# Designing an antibody Fv against a Halomonas DUF3037 domain-containing protein

Target: MTNHYYNYAIIRFLPYRDRGEFINIGIVIHGNDGSFSTRVVDAGYSRVDDVFPALPESLFAQHLKPLKRELSRIEALASNCNIDAQQQLFKNLAEPSEGVFTYSQSGTLAAKDSKAALNELFCRYVQHA

Starting Fv, numbered sequentially along each chain: VH: QVQLVQSGAEVKKPGASVKVSCKASGYTFTKYFLHWVRQAPGQGLEWMGETDFPDGETTYNEKFKGKATMTRDTSTSTAYMELSSLRSEDTAVYYCTIEDPDGGYLQYWGQGTLVTVSS VL: DIVMTQTPLSLSVTPGQPASISCRSSQSTDNENVYSELEWYLQKPGQSPKLLIYKISDRASGVPDRFSGSGSGTDFTLKISRVEAEDVGVYYCFQIYGTLYTFGQGTKLEIK

Computed backbone of the complex, before any changes:
């Protein structure tokens, strides 16, 4: 049985930067198996309204869309790169263009494969299991 | 090399429904939105809504809520739009279109599907 | 509700002369709390629409450099420095504003 090691970052929604309040909404991973994968909540994620009830109704949805587009672009770039270039992409993660998302400091996880790693991290940090 | 192939033209009577399909090929992005756009005869383009293809969530133009139902089948890379309770003003060409994350939001277009509603 | 107003709605141009199409949005892109983008599309007779310009001023692949886009706020312009016969068709501006996507009414370009 072979474990792989994954670097990960948590994607955070931070609509009021001056307040320091955020919620976790997604995960990015990069593994020593050459994987580069992301997962985010859907636009109807209930914690957005629970934590930020004063937000305009569609604000999260409208910013989530370009984030998903950017994550798709990054995954496609990574699939055409060697592991060293994938590591560089992971390190160079930048805030999405709309500025309401940020990334956590990186952590590491051992798991049997990237699907298991992504599911465990999403359950732990986003779904609060 | 990205191709969107839509189902063929349809002739329907008022009150019927129609389901238009759009099959994507040569598209390699894991996350994307697929849009539907209509064009009535002699008229301009009108955005109808979008489907987040991987998860199936849909955002509709308010004008088409209740009229259009957008779905997809990820195993066949095919999107569907069903129009219900057809009226003569629903006669139009219906396009599907997909974004390019490095380009436009409506980068790749199907050939269009003419739906004609007449008694 | 977002309204995109194009002017003129019809344009007749002598080959080799410049053309300019304006698009005005009822919603300003200066609202920092709302995501927005602006694009231009051309529909040639009998064809599906094709992307010309995205991100206000970036030309799509294969689009000649005689096409340029500019603007900010509520006012955007597509310019063709020298119109050619192949440029005939209907031009649409297209705005992403929040969760809404809206086309202008279209500008028909014809050769004089």
């Amino acid at each position: 049985m072979t474990n792989h090691y994954y670097n990960y970052a948590i994607i955070r929604f931070l609509p009021y930067r001056d307040r320091g309040e955020f919620i976790n909404i997604g995960i990015v991973i990069h593994g020593n198996d050459g994987s580069f994968s992301t997962r985010v909540v859907d636009a109807g994620y209930s914690r957005v309204d629970d934590v930020f009830p004063a937000l305009p109704e569609s604000l999260f949805a409208q910013h989530l869309k370009p984030l998903k587009r950017e994550l798709s672009r990054i995954e496609a770039l990574a699939s055409n790169c060697n592991i060293d270039a994938q590591q560089q992409l992971f390190k160079n993660l930048a805030e999405p263009s709309e500025g309401v998302f940020t990334y956590s400091q990186s952590g590491t996880l051992a798991a049997k494969d990237s699907k298991a790693a992504l599911n465990e991290l999403f359950c732990r940090y986003v779904q609060h299991a | 090399q990205v191709q969107l192939v839509q189902s063929g033209a349809e002739v329907k009577k008022p009150g019927a429904s129609v389901k238009v399909s759009c099959k994507a090929s040569g598209y390699t992005f894991t996350k994307y939105f697929l849009h539907w756009v209509r064009q009535a005869p002699g008229q301009g383009l009108e955005w109808m809504g979008e489907t987040d293809f991987p998860d199936g969530e849909t955002t509709y133009n308010e004008k088409f809520k209740g009229k259009a139902t957008m779905t997809r089948d990820t195993s066949t890379s095919t999107a569907y739009m069903e129009l219900s309770s057809l009226r003569s003003e629903d006669t139009a060409v219906y396009y599907c279109t997909i974004e390019d994350p490095d380009g436009g939001y409506l980068q790749y277009w199907g050939q269009g599907t003419l739906v004609t509603v007449s008694s | 509700d977002i309204v995109m107003t194009q002017t003129p709605l019809s344009l007749s141009v002598t080959p080799g002369q410049p053309a300019s199409i304006s698009c005005r949005s009822s919603q300003s892109t200066d609202n920092e709390n709302v995501y927005s983008e602006l694009e231009w599309y051309l529909q040639k007779p009998g064809q599906s629409p094709k992307l010309l310009i995205y991100k206000i001023s970036d030309r799509a692949s294969g689009v000649p450099d005689r096409f340029s886009g500019s603007g900010s706020g509520t006012d955007f312009t597509l310019k063709i420095s020298r119109v050619e016969a192949e440029d005939v068709g209907v031009y649409y501006c297209f705005q992403i504003y929040g969760t809404l996507y809206t086309f202008g009414q279209g500008t028909k370009l014809e050769i004089k």

All structures and binding effects here come from computation rather than measurement.

## The VH loops along the target helix

Trial 1: What does VH G104S do in CDR-H3?

Result: It is predicted to destabilize the complex severely compared with the starting design, which remains the reference. VH Gly104 only grazes target Arg69, and the variant has no reliable pose. The loop may need glycine's small size or backbone freedom.

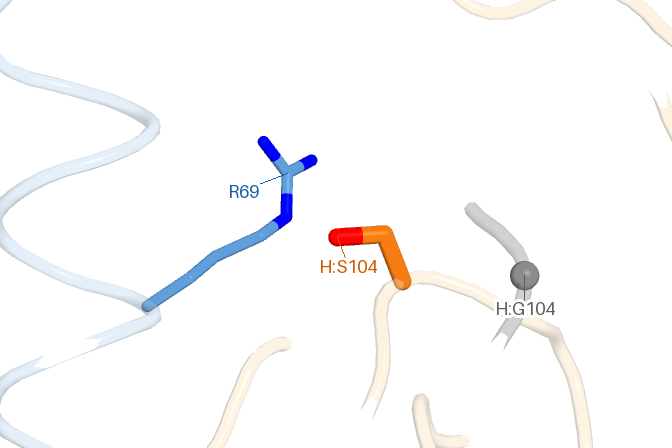
VH G104S near target Arg69, with the old side chain gray, the new one orange and the target blue. Throughout, dashed lines are the polar contacts of just the one model drawn; a bond that most other predictions lack is treated as absent in the text.

Trial 2: How does VH E50F fare in CDR-H2?

Result: Predicted affinity decreases sharply. VH Glu50 forms a salt bridge with target Lys65, which phenylalanine cannot replace, and the binding mode becomes uncertain. Either lost charge or added bulk could be responsible.

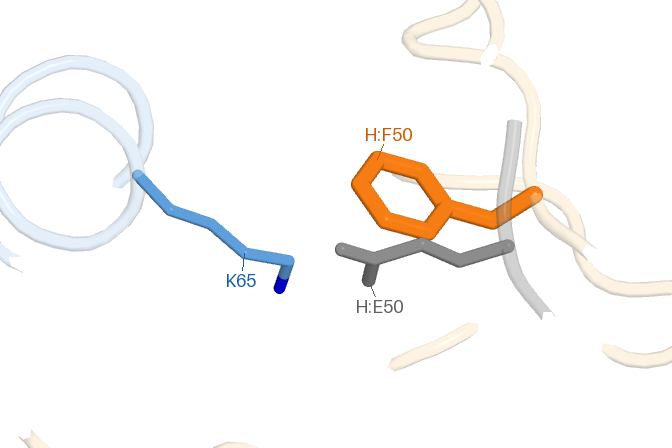
VH E50F beside target Lys65.

Trial 3: What about VH K31Q/VL T99D, in CDR-H1 and CDR-L3?

Result: The pair ranks worse. VH Lys31 hydrogen-bonds to target Thr38 and Ser72 and forms a salt bridge with Glu75, which neutral glutamine cannot do. VL Thr99 only brushes target Ala61, Gln62 and Lys65. The lysine is the likelier loss, but the changes are not separated and the new pose is unreliable.

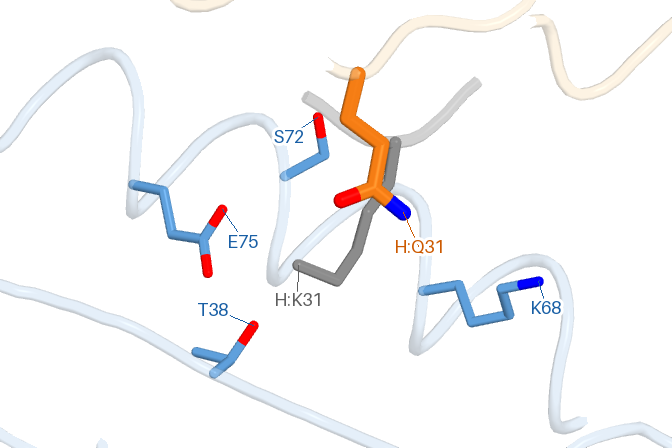
VH K31Q with target Thr38, Lys68, Ser72 and Glu75.

Trial 4: What happens with VH E50G?

Result: It scores far below the reference, again without a dependable pose. Both a large and a tiny neutral replacement fare badly, so the missing salt bridge to target Lys65 is the simplest explanation.

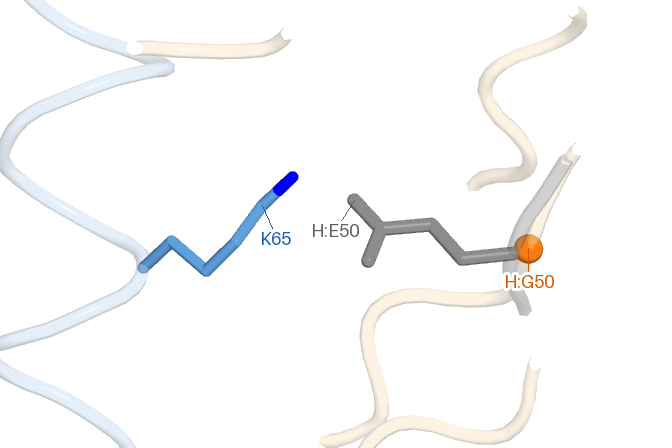
VH E50G, overlaid on the earlier pose, with target Lys65.

## CDR-H2 and the target loop around Asp42

Trial 5: How does VH E57L/D100E with VL V34S compare?

Result: It is predicted to bind much worse. In the reference, VH Glu57 sits against the like-charged target Asp42, the VH Asp100 backbone hydrogen-bonds to target Arg69, and VL Val34 skims target Gln62. Leucine should relieve the repulsion, so these contacts do not explain the result, and no trustworthy new pose emerges.

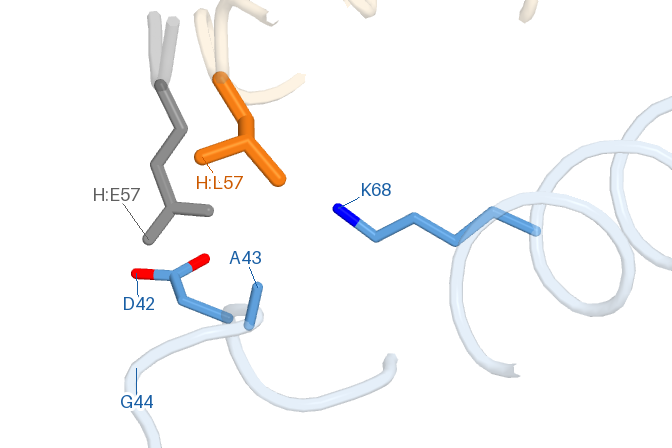
VH E57L with target Asp42, Ala43, Gly44 and Lys68.

Trial 6: And VH E57F/VL N33D?

Result: Predicted affinity increases greatly, and this becomes the reference. VH Phe57 lies across target Asp42, Ala43 and Gly44, replacing a repulsive charge with a flat surface that plausibly suits these small residues. VL Asp33, in CDR-L1, stays at the fringe near target Gln62 and His63, much like the asparagine. The contacts point toward the ring, though neither change is tested alone.

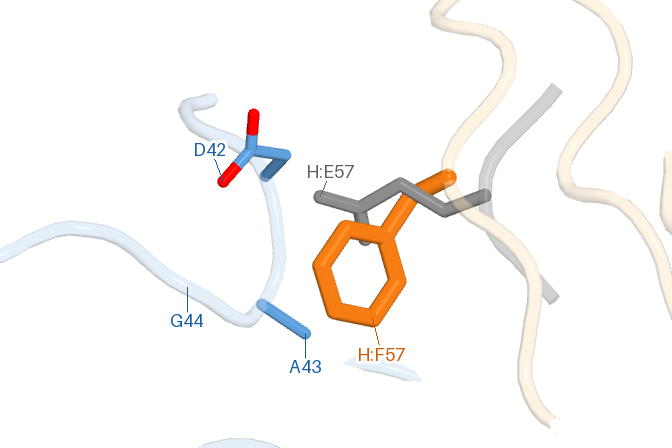
VH E57F with target Asp42, Ala43 and Gly44.

Trial 7: What follows from VH D55R/D100K?

Result: The design ranks far worse. VH Asp55, though close to target Asp42, forms a salt bridge with Lys68, while the VH Asp100 backbone bonds to target Arg69. Neither replacement keeps a stable contact, and the Fv adopts a different pose. The lysine- and arginine-rich target helix probably repels the added positive charge.

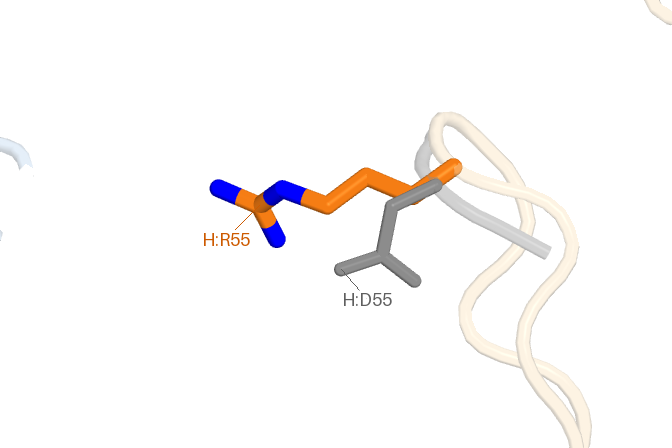
VH D55R, with the old binder overlaid on the new pose and no target residue near enough to draw.

## CDR-H3 and its neighbors

Trial 8: What is the effect of VH P101Y/D102W with VL Y35W?

Result: The combination is predicted to stabilize the complex and is carried forward. Where VH Pro101 rested on target Arg73, Tyr101 packs against Lys68 and Ser72 and bonds through its backbone to Arg69. VH Trp102 still lies on target Arg73 but gives up the aspartate's salt bridge. VL Trp35 keeps target Pro66 and trades a backbone hydrogen bond to Gln62 for packing on Arg69.

Aromatic rings can lie well along lysine and arginine side chains. That may outweigh the losses, which also include CDR-H1 contacts with target Lys68, Ser72 and Ala76.

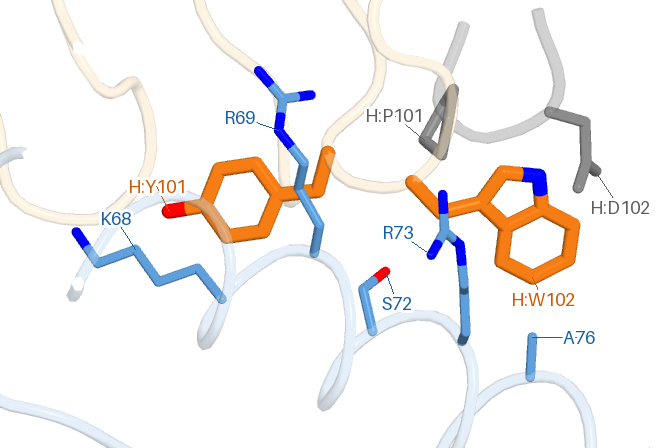
VH P101Y/D102W with target Lys68, Arg69, Ser72, Arg73 and Ala76, the old binder overlaid on the new pose.

Trial 9: Where does VH D55S/G104A with VL Y101F land?

Result: It scores far below the reference. Serine cannot keep the VH Asp55 salt bridge to target Lys68, and phenylalanine lacks the hydroxyl with which VL Tyr101 can bond to target Lys65. Alanine also adds a side chain at VH 104, where serine was poorly tolerated. With the pose unresolved, any of these could contribute.

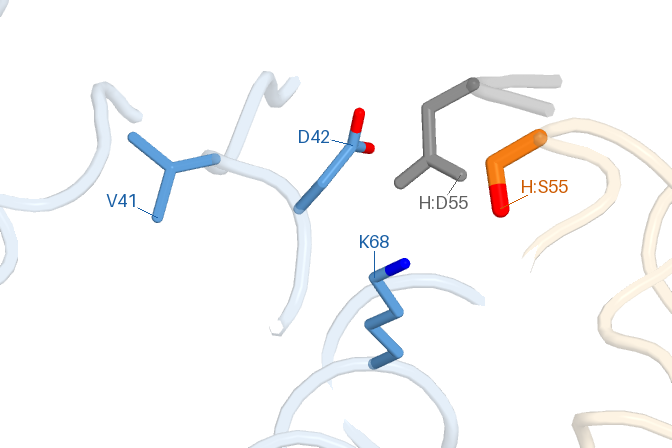
VH D55S with target Val41, Asp42 and Lys68.

Trial 10: How about VH H35Y/E99Y?

Result: Predicted affinity decreases steeply. VH Tyr35 hydrogen-bonds to target Lys65, where histidine had no lasting contact. However, VH Glu99 bridged target Lys65 and Arg69, and Tyr99 only grazes Arg69. VL contacts shift, and VH Lys31 loses its bonds to target Thr38. A neutral hydrogen bond seems a poor exchange for charge pairing here.

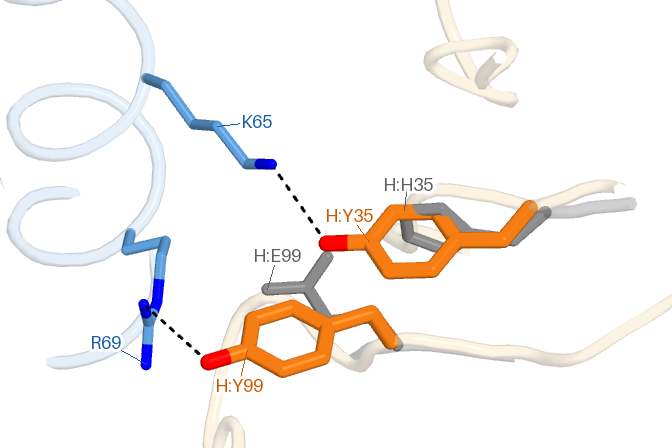
VH H35Y/E99Y with target Lys65 and Arg69.

## The rings facing target Lys65 to Arg73

Trial 11: What does VH F33W do in CDR-H1?

Result: It is predicted to bind better and becomes the reference. VH Phe33 packed against target Lys65 alone, whereas Trp33 spans Lys65, Lys68 and Arg69. VL Tyr101 also settles against target Lys65. The broader ring probably covers these long side chains more fully.

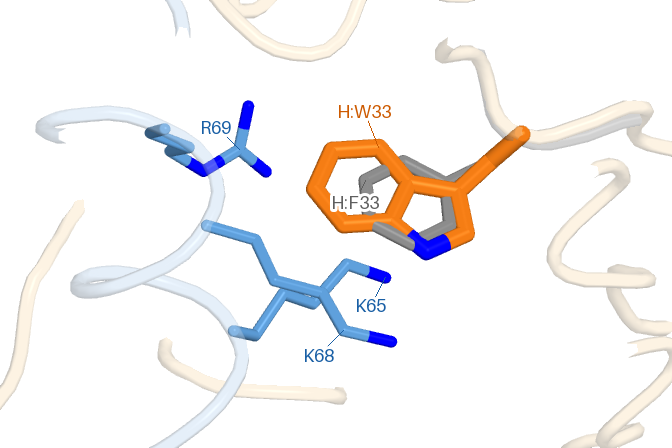
VH F33W with target Lys65, Lys68 and Arg69.

Trial 12: What about VL Y101W in CDR-L3?

Result: This ranks worse. VL Tyr101 packs against target Lys65 and hydrogen-bonds to it and Arg69, but tryptophan hardly reaches Lys65. VH Glu99 gains a salt bridge to that lysine, while VH Lys31 lets go of target Thr38. The site appears to favor tyrosine's shape and hydroxyl.

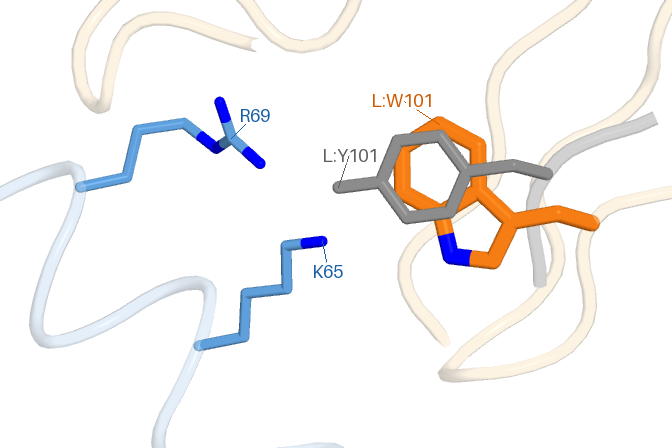
VL Y101W with target Lys65 and Arg69.

Trial 13: How does VH Y101S fare in CDR-H3?

Result: It is predicted to destabilize the complex strongly. Serine keeps the tyrosine's contact with target Ser72 but loses Lys68. VL packing on target Gln62 and Lys65 also goes, and VH Asp55 meets the like charge of target Asp42, although VH Glu99 gains a bridge to Lys65. The ring may help seat the whole Fv.

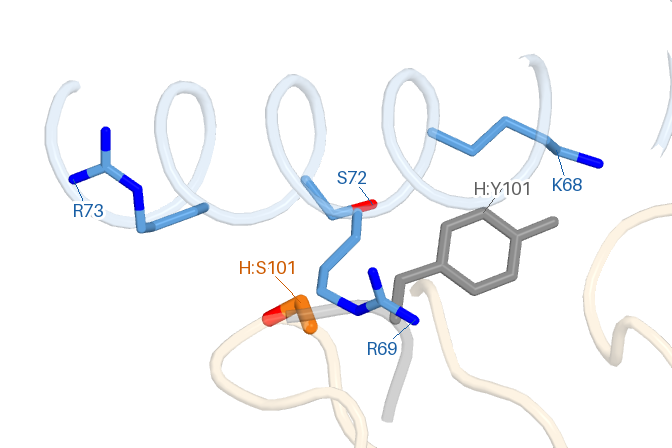
VH Y101S with target Lys68, Arg69, Ser72 and Arg73.

Trial 14: What happens with VH W102D/VL Y35W's reversal, VL W35Y?

Result: Predicted affinity is about unchanged, and the reference keeps both tryptophans. VH Asp102 loses target Ala76 but still packs on Arg73 and adds a backbone hydrogen bond to it. VL Tyr35 covers target Pro66 and Arg69 as tryptophan did. Since this undoes the other changes of trial 8 at no clear cost, VH P101Y probably supplied most of that gain.

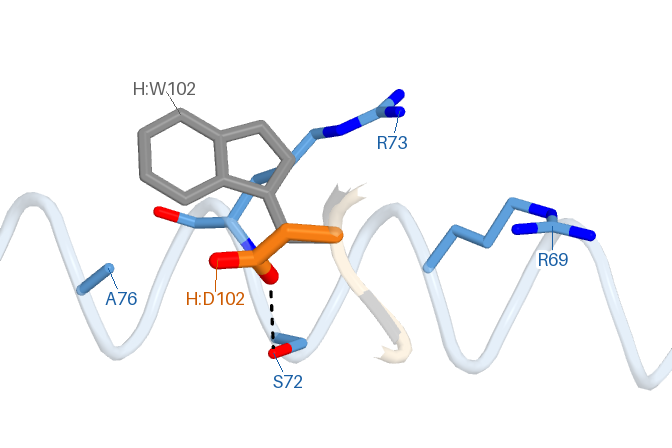
VH W102D with target Arg69, Ser72, Arg73 and Ala76.

Trial 15: What comes of VH W33K/G104Y?

Result: The pair is predicted to bind far worse, and its pose is uncertain. Lysine puts a positive charge where VH Trp33 covered target Lys65, Lys68 and Arg69. Tyrosine adds bulk at VH 104, where even serine fared badly. Either could explain the drop.

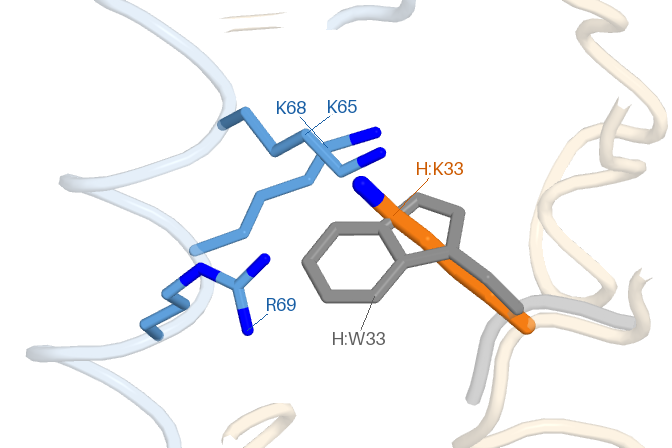
VH W33K, overlaid on the earlier pose, with target Lys65, Lys68 and Arg69.

## The whole interface

The best design comes from trial 11 and carries VH F33W/E57F/P101Y/D102W and VL N33D/Y35W. It ranks far better than the start, with a confidently predicted interface.

Final Fv: VH: QVQLVQSGAEVKKPGASVKVSCKASGYTFTKYWLHWVRQAPGQGLEWMGETDFPDGFTTYNEKFKGKATMTRDTSTSTAYMELSSLRSEDTAVYYCTIEDYWGGYLQYWGQGTLVTVSS VL: DIVMTQTPLSLSVTPGQPASISCRSSQSTDNEDVWSELEWYLQKPGQSPKLLIYKISDRASGVPDRFSGSGSGTDFTLKISRVEAEDVGVYYCFQIYGTLYTFGQGTKLEIK

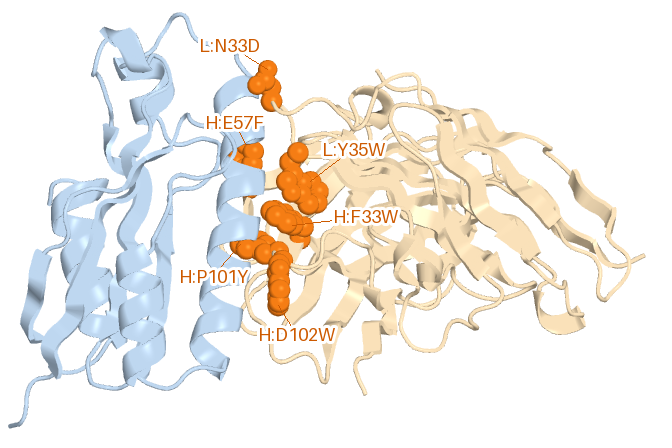
The final complex, with the target pale blue, the Fv pale orange and the changed side chains as orange spheres.

The predictions favor meeting the target's basic helix with both acids and aromatic rings. VH Glu50 pairs with target Lys65, VH Asp52 and Asp55 with Lys68, and VH Glu99 with Arg69. VH Trp33 and Tyr101 cover the same stretch, while VL Tyr101 adds hydrogen bonds. At the edges, the favored design places VH Phe57 on the target's Asp42 loop and VH Lys31 by target Thr38 and Glu75. VH 102 and VL 35 appear more forgiving.

The predictions argue against removing the salt-bridging acids, adding positive charge opposite the basic residues, replacing VH Gly104, shrinking VH Tyr101 or enlarging VL Tyr101.